# Mutating a nanobody against Acididesulfobacter glutaredoxin

Target, the glutaredoxin: MKIIRIFGRSDSKKCNEAIRGLILKRINFKLHNIETDKDAYNEFLRIAGCNAEIPFVIDENNYNIKLDDIKFNEAIF

Starting binder, a nanobody: QVQLQESGGGLVAAGGSLRLSCAASGNVSSINLMGWYRQAPGKERELVASILNNGLTTYADSVKGRFTISRDNAKNTVYLAMASLKPEDTAVYYCAAHTATDYIYLNDEDNPNNYWGQGTQVTVSS

The site spans a target helix (Asn16, Ile19, Arg20, Ile23, Leu24), a loop (Arg26, Ile27, Asn28), a strand (Phe29, Lys30, Leu31) and the nearby Met1 and Ile3. The nanobody's CDR2 and framework lie against the helix, while CDR3 follows the loop and strand.

All structures and binding changes here are computer predictions, not laboratory measurements. Each design is compared with its parent, the best design so far. Residues belong to the binder unless marked as the target's, and numbering is sequential rather than by an antibody scheme.

## Design 1: p.Val28Ile + p.Tyr103Gly + p.Tyr105Arg + p.Asp110Gly

Q: In CDR3, Tyr103 touches target Ile3 and Lys30, and Tyr105 touches target Asn28. Val28 and Asp110 lack stable contacts. What do these mutations do?

A: The design is predicted to bind much worse, with no reliable placement. Losing both aromatic rings may matter, but the mutations cannot be separated.

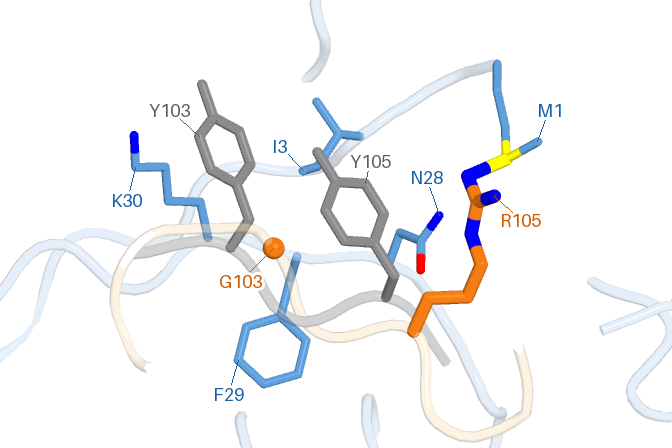
p.Tyr105Arg and p.Tyr103Gly near target Ile3, Asn28 and Lys30, with old side chains gray, new ones orange and target residues blue. Each close-up shows one of several predicted models, with close polar atoms joined by dashes; the text goes by what most predictions agree on, which may be fewer bonds.

## Design 2: p.Asn107Gly

Q: CDR3's Asn107 rests against target Arg26 and hydrogen-bonds to target Asn28. What happens without its side chain?

A: The mutation is predicted to be neutral, so the parent stays. Gly107 hydrogen-bonds to both target residues through backbone, suggesting that the asparagine side chain adds little.

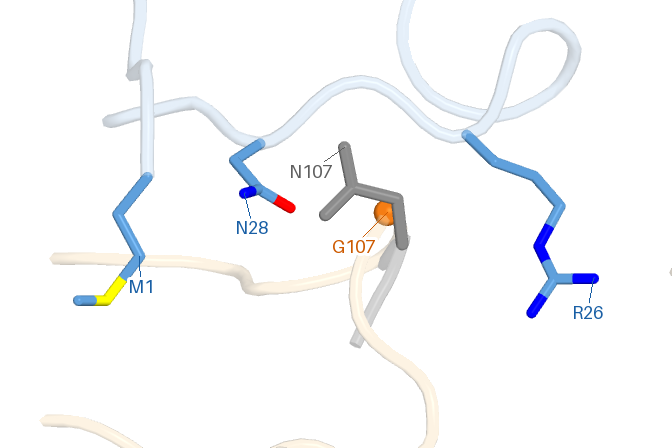
p.Asn107Gly beside target Arg26 and Asn28.

## Design 3: p.Tyr103Gly + p.Tyr105His + p.Leu106Ile + p.Asn107Phe

Q: Tyr103, Tyr105 and Asn107 retain their starting contacts, and Leu106 covers target Ile23 and Arg26. How does this rewritten CDR3 fare?

A: It is predicted to bind better and becomes the parent. The loop slides by one residue: Gly103 pairs backbones with target Leu31, and His105 with target Phe29, taking over from Asp102 and Ile104. Ile106 meets target Ile3 and Asn28, while Phe107 nestles against target Ile23, Arg26, Ile27 and Phe29. Covering that largely nonpolar patch plausibly helps, though no mutation is isolated.

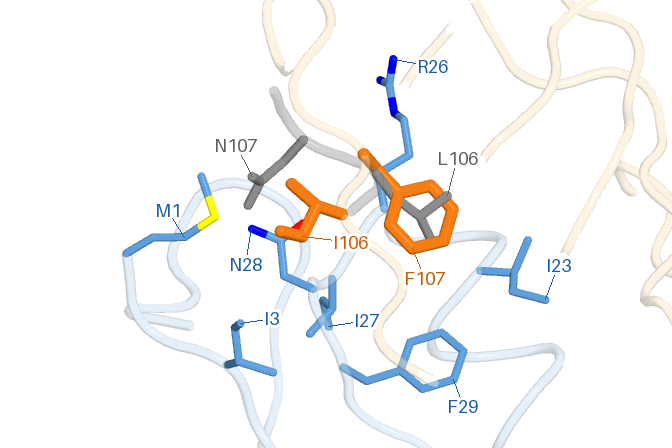
p.Asn107Phe and p.Leu106Ile among target Ile3, Ile23, Arg26, Ile27 and Phe29.

## Design 4: p.Ser50Gly + p.Ile104Leu + p.His105Leu + p.Phe107Ile

Q: CDR2's Ser50 grazes target Ile23, Ile104 touches target Lys30, His105 lies along target Phe29, and Phe107 covers the nonpolar patch. What is the effect?

A: The predicted effect is negative. Gly50 loses contact and Leu104 turns to target Ile3. Leu105 and Ile107 keep their predecessors' partners, so contacts explain little; branched side chains may fit less snugly than rings.

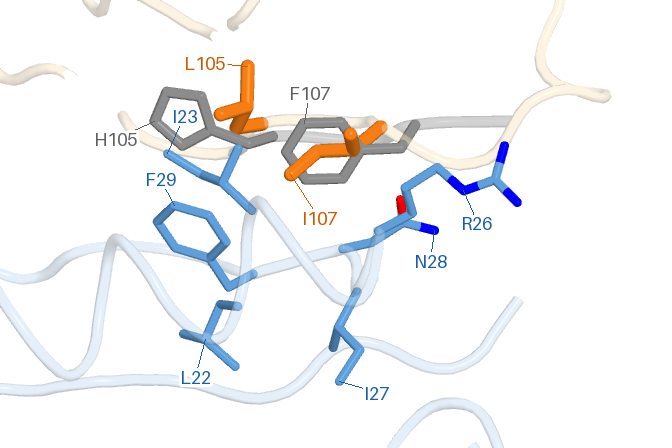
p.Phe107Ile and p.His105Leu near target Ile23, Arg26 and Phe29.

## Design 5: p.Gly103Tyr + p.His105Tyr + p.Ile106Pro + p.Phe107Asn

Q: Gly103 and His105 pair with the target strand, Ile106 touches target Ile3 and Asn28, and Phe107 occupies the patch. What follows from replacing them together?

A: This design is predicted to bind worse. CDR3 slips back toward its original alignment, with Ile104 pairing with target Phe29. Tyr103 returns to target Ile3 and Lys30, Tyr105 meets target Met1, Ile3 and Asn28, Pro106 touches target Ile23, and Asn107 reaches only target Arg26. Poorer coverage of the patch is a likely cost.

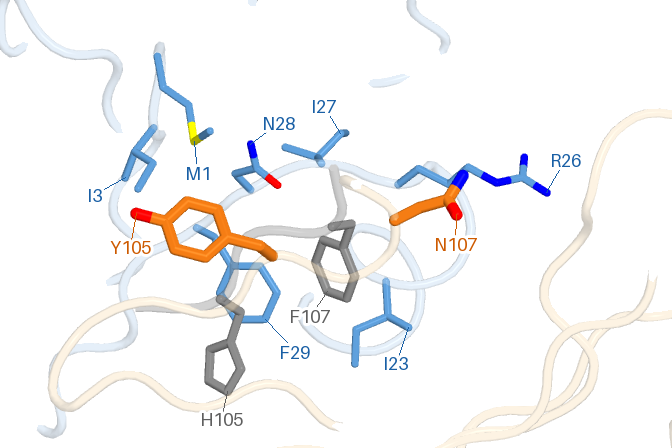
p.Phe107Asn and p.His105Tyr near target Ile3, Arg26, Asn28 and Phe29.

## Design 6: p.Gly103Asp + p.His105Phe + p.Phe107His + p.Asp108His

Q: Gly103, His105 and Phe107 follow the target's strand and loop, and Asp108 brushes target Asn28. How does this set compare?

A: The set is predicted to be strongly deleterious, and no dependable complex emerges. A charge at 103 and a more polar ring at 107 are possible causes.

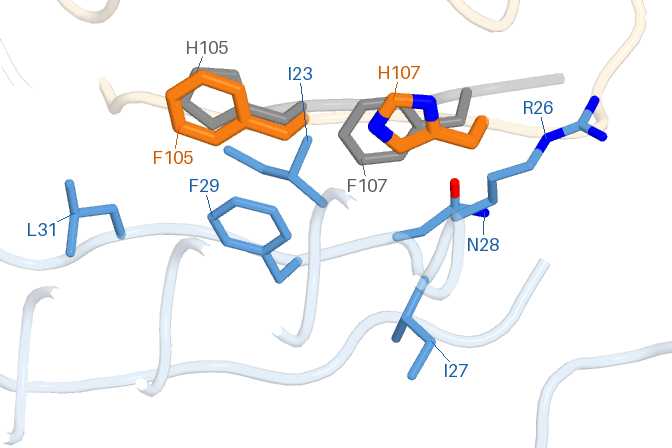
p.Phe107His and p.His105Phe near target Ile23, Phe29 and Leu31.

## Design 7: p.Leu52Phe + p.Asp102Gln + p.Ile104Arg + p.Phe107Leu

Q: CDR2's Leu52 and CDR3's Phe107 both touch target Ile23. Ile104 leans on target Lys30, which Asp102 skims. What results?

A: Binding is predicted to be much worse, and the placement is uncertain. Exchanging an acid for a base near target Lys30 could introduce repulsion.

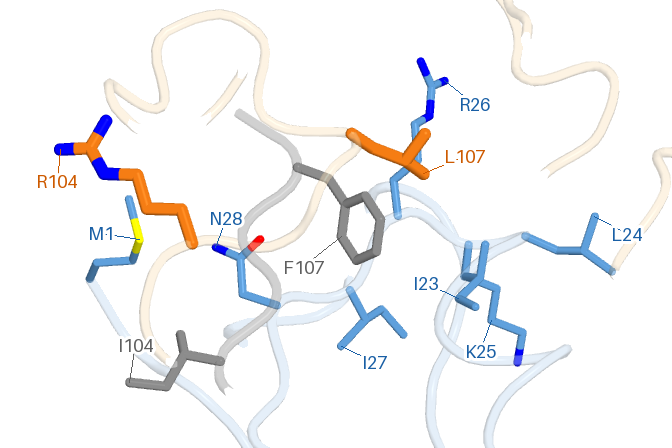
p.Phe107Leu and p.Ile104Arg, overlaid on the parent's pose, with target Ile23, Arg26 and Asn28.

## Design 8: p.Thr58Phe + p.His105Phe + p.Ile106Gln + p.Asp108Asn

Q: CDR2's Thr58 sits against target Arg20, Ile23 and Leu24. His105 contacts target Phe29, Ile106 target Ile3 and Asn28, and Asp108 brushes that asparagine. What changes?

A: The predicted effect is negative. Phe105 keeps the strand pairing and Asn108 hydrogen-bonds to target Asn28, but Gln106 loses target Ile3. Phe58 trades target Leu24 for Ile19, while Leu52 and Leu56 lose helix contacts, perhaps crowded by the ring. Target Arg20 gains a salt bridge with Asp61 but also a like-charged neighbor, Lys64.

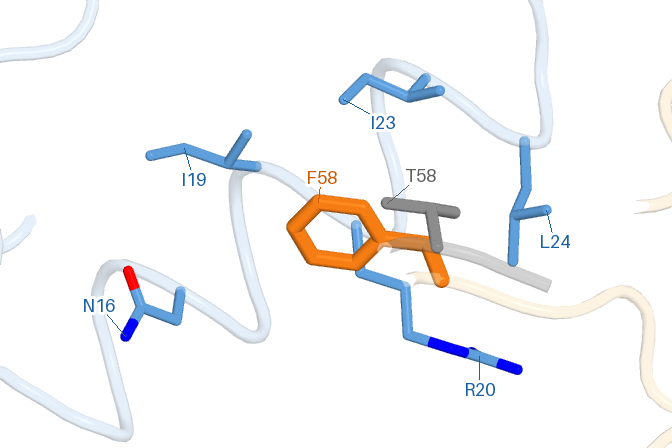
p.Thr58Phe against target Ile19, Arg20, Ile23 and Leu24.

## Design 9: p.Met34Val + p.Asn53Ser + p.Ala100Gly + p.Thr101Ser

Q: Met34 in CDR1, Asn53 in CDR2, and Ala100 and Thr101 in CDR3 make no lasting target contact. What does shrinking them do?

A: The combination is predicted to be beneficial and becomes the parent. The new residues also stay clear of the target, although CDR1's Leu33 now reaches target Ile23. The loops may settle more easily, but contacts alone do not explain the gain.

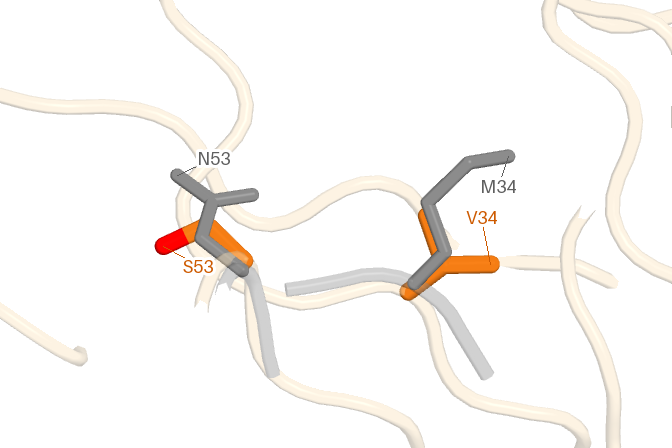
p.Met34Val and p.Asn53Ser, with no target residue close enough to draw.

## Design 10: p.Val28Ile + p.His98Asp + p.Phe107Leu + p.Asn111His

Q: Val28 and His98 lie off the interface, Asn111 grazes target Met1, and Phe107 spans the patch. How does this variant fare?

A: It is predicted to bind worse. Ile28, Asp98 and His111 leave their positions' contacts unchanged, but Leu107 keeps only target Arg26, and framework Leu47 loses target Ile23 and Leu24. Leucine may be too small to fill the patch.

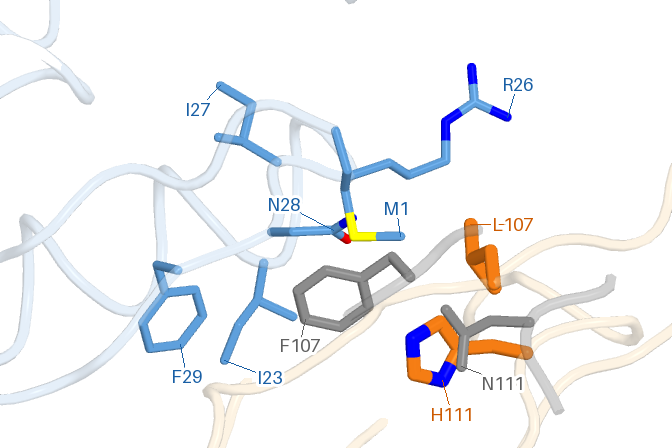
p.Phe107Leu and p.Asn111His near target Met1, Ile23 and Arg26.

## Design 11: p.Thr57Glu + p.Ile104Ala + p.His105Asn + p.Ile106His

Q: CDR2's Thr57 makes a backbone hydrogen bond to target Arg20. Ile104 touches target Lys30, His105 target Phe29, and Ile106 now target Met1 and Asn28. What is the outcome?

A: The predicted effect is strongly negative. Glu57 keeps its bond, but the binder shifts: Ala104 and Asn105 only skim the target, His106 disengages, and Gly103 pairs with target Phe29 instead of Leu31. Smaller or more polar side chains probably hold CDR3 less firmly.

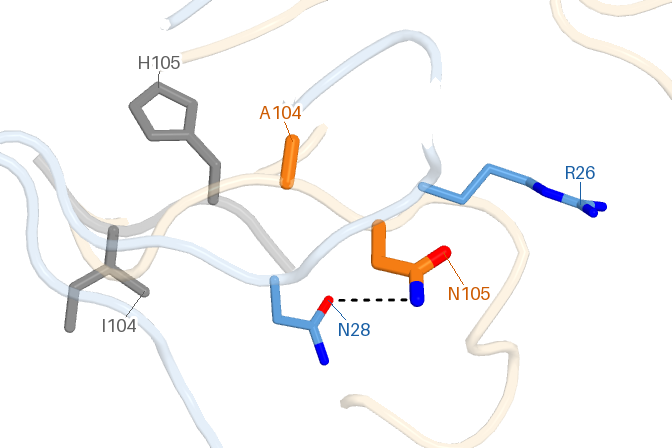
p.His105Asn and p.Ile104Ala near target Arg26 and Asn28, with the parent overlaid on the new pose.

## Design 12: p.Ser50Asn + p.Tyr59Lys + p.Ile106Leu + p.Asp108Phe

Q: In CDR2, Ser50 and Tyr59 lightly touch target Ile23 and Leu24, respectively. Ile106 contacts target Met1 and Asn28, and Asp108 now hydrogen-bonds to the latter. What happens?

A: These mutations are predicted to be strongly deleterious, leaving no credible docking. Phenylalanine cannot make aspartate's side-chain hydrogen bond, which may contribute.

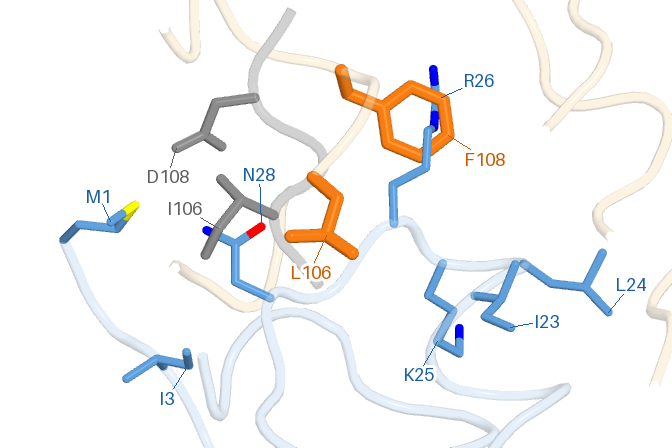
p.Asp108Phe and p.Ile106Leu, overlaid on the parent's pose, near target Met1, Arg26 and Asn28.

## Design 13: p.Leu33Thr + p.Gly103Ser + p.His105Gln + p.Asp108Thr

Q: Leu33 touches target Ile23, Gly103 and His105 pair with the target strand, and Asp108 bonds to target Asn28. What do these polar replacements do?

A: The design is predicted to bind worse. Thr33, Ser103 and Thr108 make no stable contact, and Gln105 merely brushes target Phe29. The binder moves, bringing framework Glu44 and Arg45 to target Ile76 and Phe77, which apparently fails to offset the lost strand pairing.

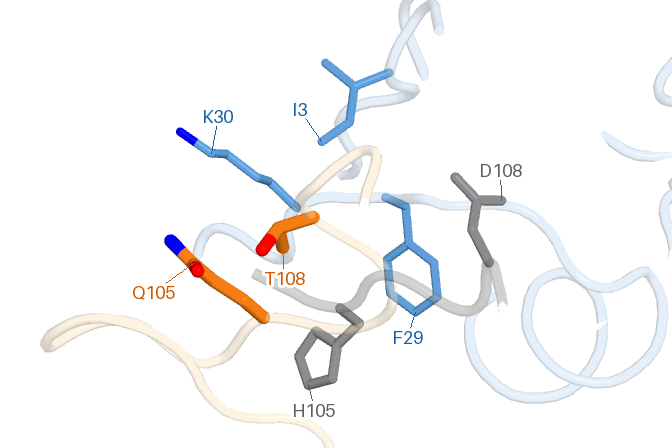
p.His105Gln and p.Asp108Thr near target Ile3, Phe29 and Lys30, with the parent overlaid on the new pose.

## Design 14: p.Tyr59Arg + p.Gly103Leu + p.His105Ser + p.Phe107Leu

Q: Tyr59 grazes target Leu24, while Gly103, His105 and Phe107 engage target Leu31, Phe29 and the patch. How does binding respond?

A: It is predicted to be much worse, with no trustworthy pose. Adding bulk at 103 while removing the rings at 105 and 107 could undermine the CDR3 arrangement.

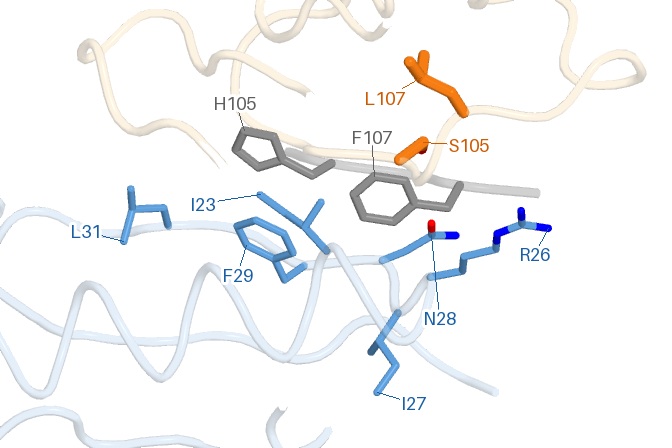
p.Phe107Leu and p.His105Ser near target Ile23, Phe29 and Leu31.

## Design 15: p.Ser50Asn + p.Leu56Ile + p.Tyr59His + p.Asp108Tyr

Q: CDR2's Leu56 lies across target Asn16, Ile19 and Arg20. Ser50 and Tyr59 skim the same helix, and Asp108 bonds to target Asn28. What is the effect?

A: The predicted effect is strongly negative, and the binding mode is unresolved. Like Design 12, this combines Asn50, loss of Tyr59 and an aromatic at 108; any could be responsible.

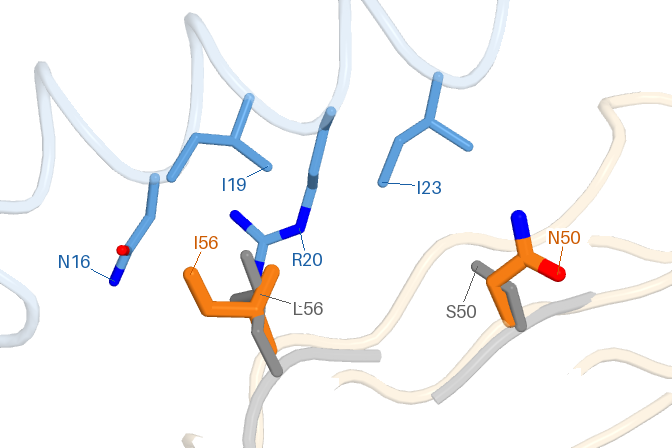
p.Leu56Ile and p.Ser50Asn near target Asn16, Ile19, Arg20 and Ile23.

## Design 16: p.Leu33Met + p.His105Met + p.Phe107Gln + p.Asn111Val

Q: Leu33 and Phe107 share target Ile23, His105 lies along target Phe29, and Asn111 grazes target Met1. How does this set fare?

A: It is predicted to be strongly deleterious, with no reliable complex. Polar glutamine probably suits the nonpolar patch poorly, though it is not tested alone.

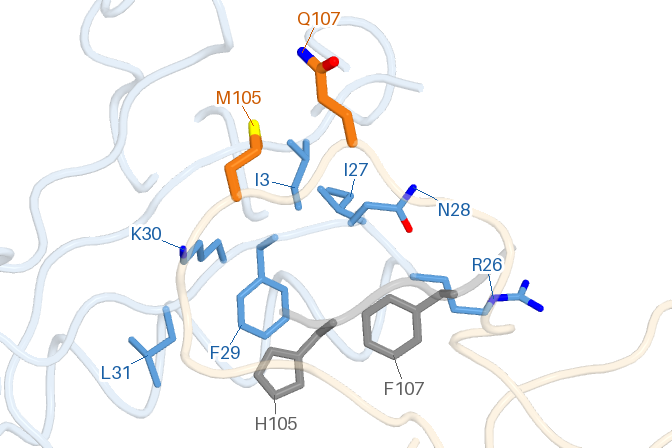
p.Phe107Gln and p.His105Met, overlaid on the parent's pose, near target Arg26, Ile27 and Phe29.

## Design 17: p.His105Tyr

Q: His105 both pairs backbones with target Phe29 and rests against it. What does tyrosine do here?

A: The design is predicted to bind better and becomes the parent. Tyr105 keeps the same contacts, so the cause is uncertain; its larger ring may cover target Phe29 more fully. Design 5 includes this mutation too, but with different neighbors and a different CDR3 alignment.

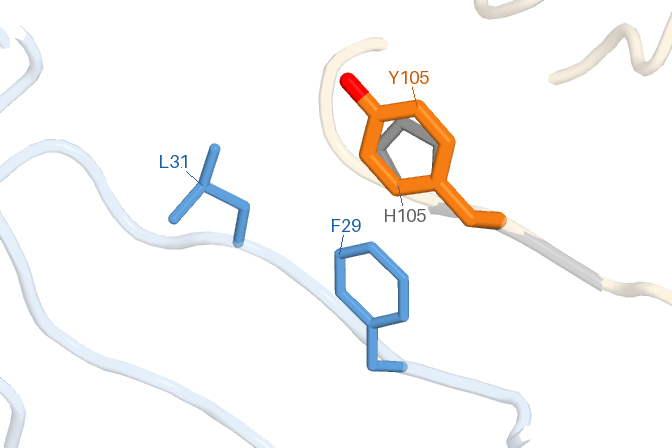
p.His105Tyr beside target Phe29 and Leu31.

## What this target wants

Design 17 is the best overall and is predicted to bind much better than the start, with a confidently modelled interface. It carries p.Met34Val + p.Asn53Ser + p.Ala100Gly + p.Thr101Ser + p.Tyr103Gly + p.Leu106Ile + p.Asn107Phe, and position 105 is tyrosine again.

Final binder: QVQLQESGGGLVAAGGSLRLSCAASGNVSSINLVGWYRQAPGKERELVASILSNGLTTYADSVKGRFTISRDNAKNTVYLAMASLKPEDTAVYYCAAHTGSDGIYIFDEDNPNNYWGQGTQVTVSS

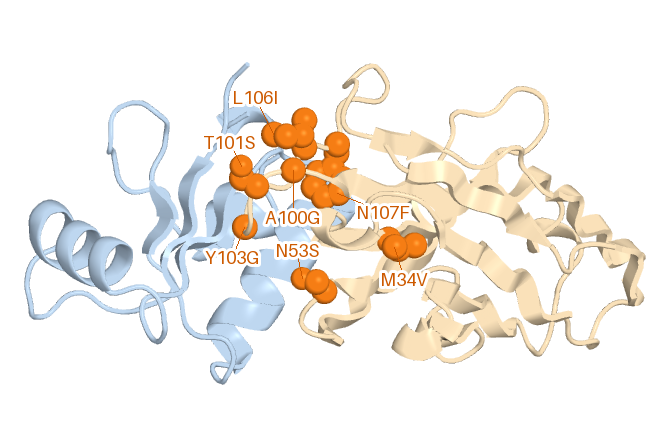
The final complex, with the target pale blue, the binder pale orange and side chains that differ from the start as orange spheres.

The predictions favor a CDR3 that pairs with the target strand, through Gly103 at target Leu31 and Tyr105 at target Phe29, and sets the large nonpolar Phe107 against target Ile23, Arg26, Ile27 and Phe29. Nonpolar Ile104 and Ile106 add packing, and Asp108 hydrogen-bonds to target Asn28. Leu33, Leu47, Leu56 and Thr58 cover the target helix, while the backbones of Arg45 and Thr57 bond to target Arg26 and Arg20.

They disfavor sets that give position 103 a side chain, replace Phe107, put small or polar residues at 104 to 106, or add bulk at 50, 58 or 108. These warnings all come from combined mutations; only the preference for tyrosine over histidine at 105 is an isolated gain.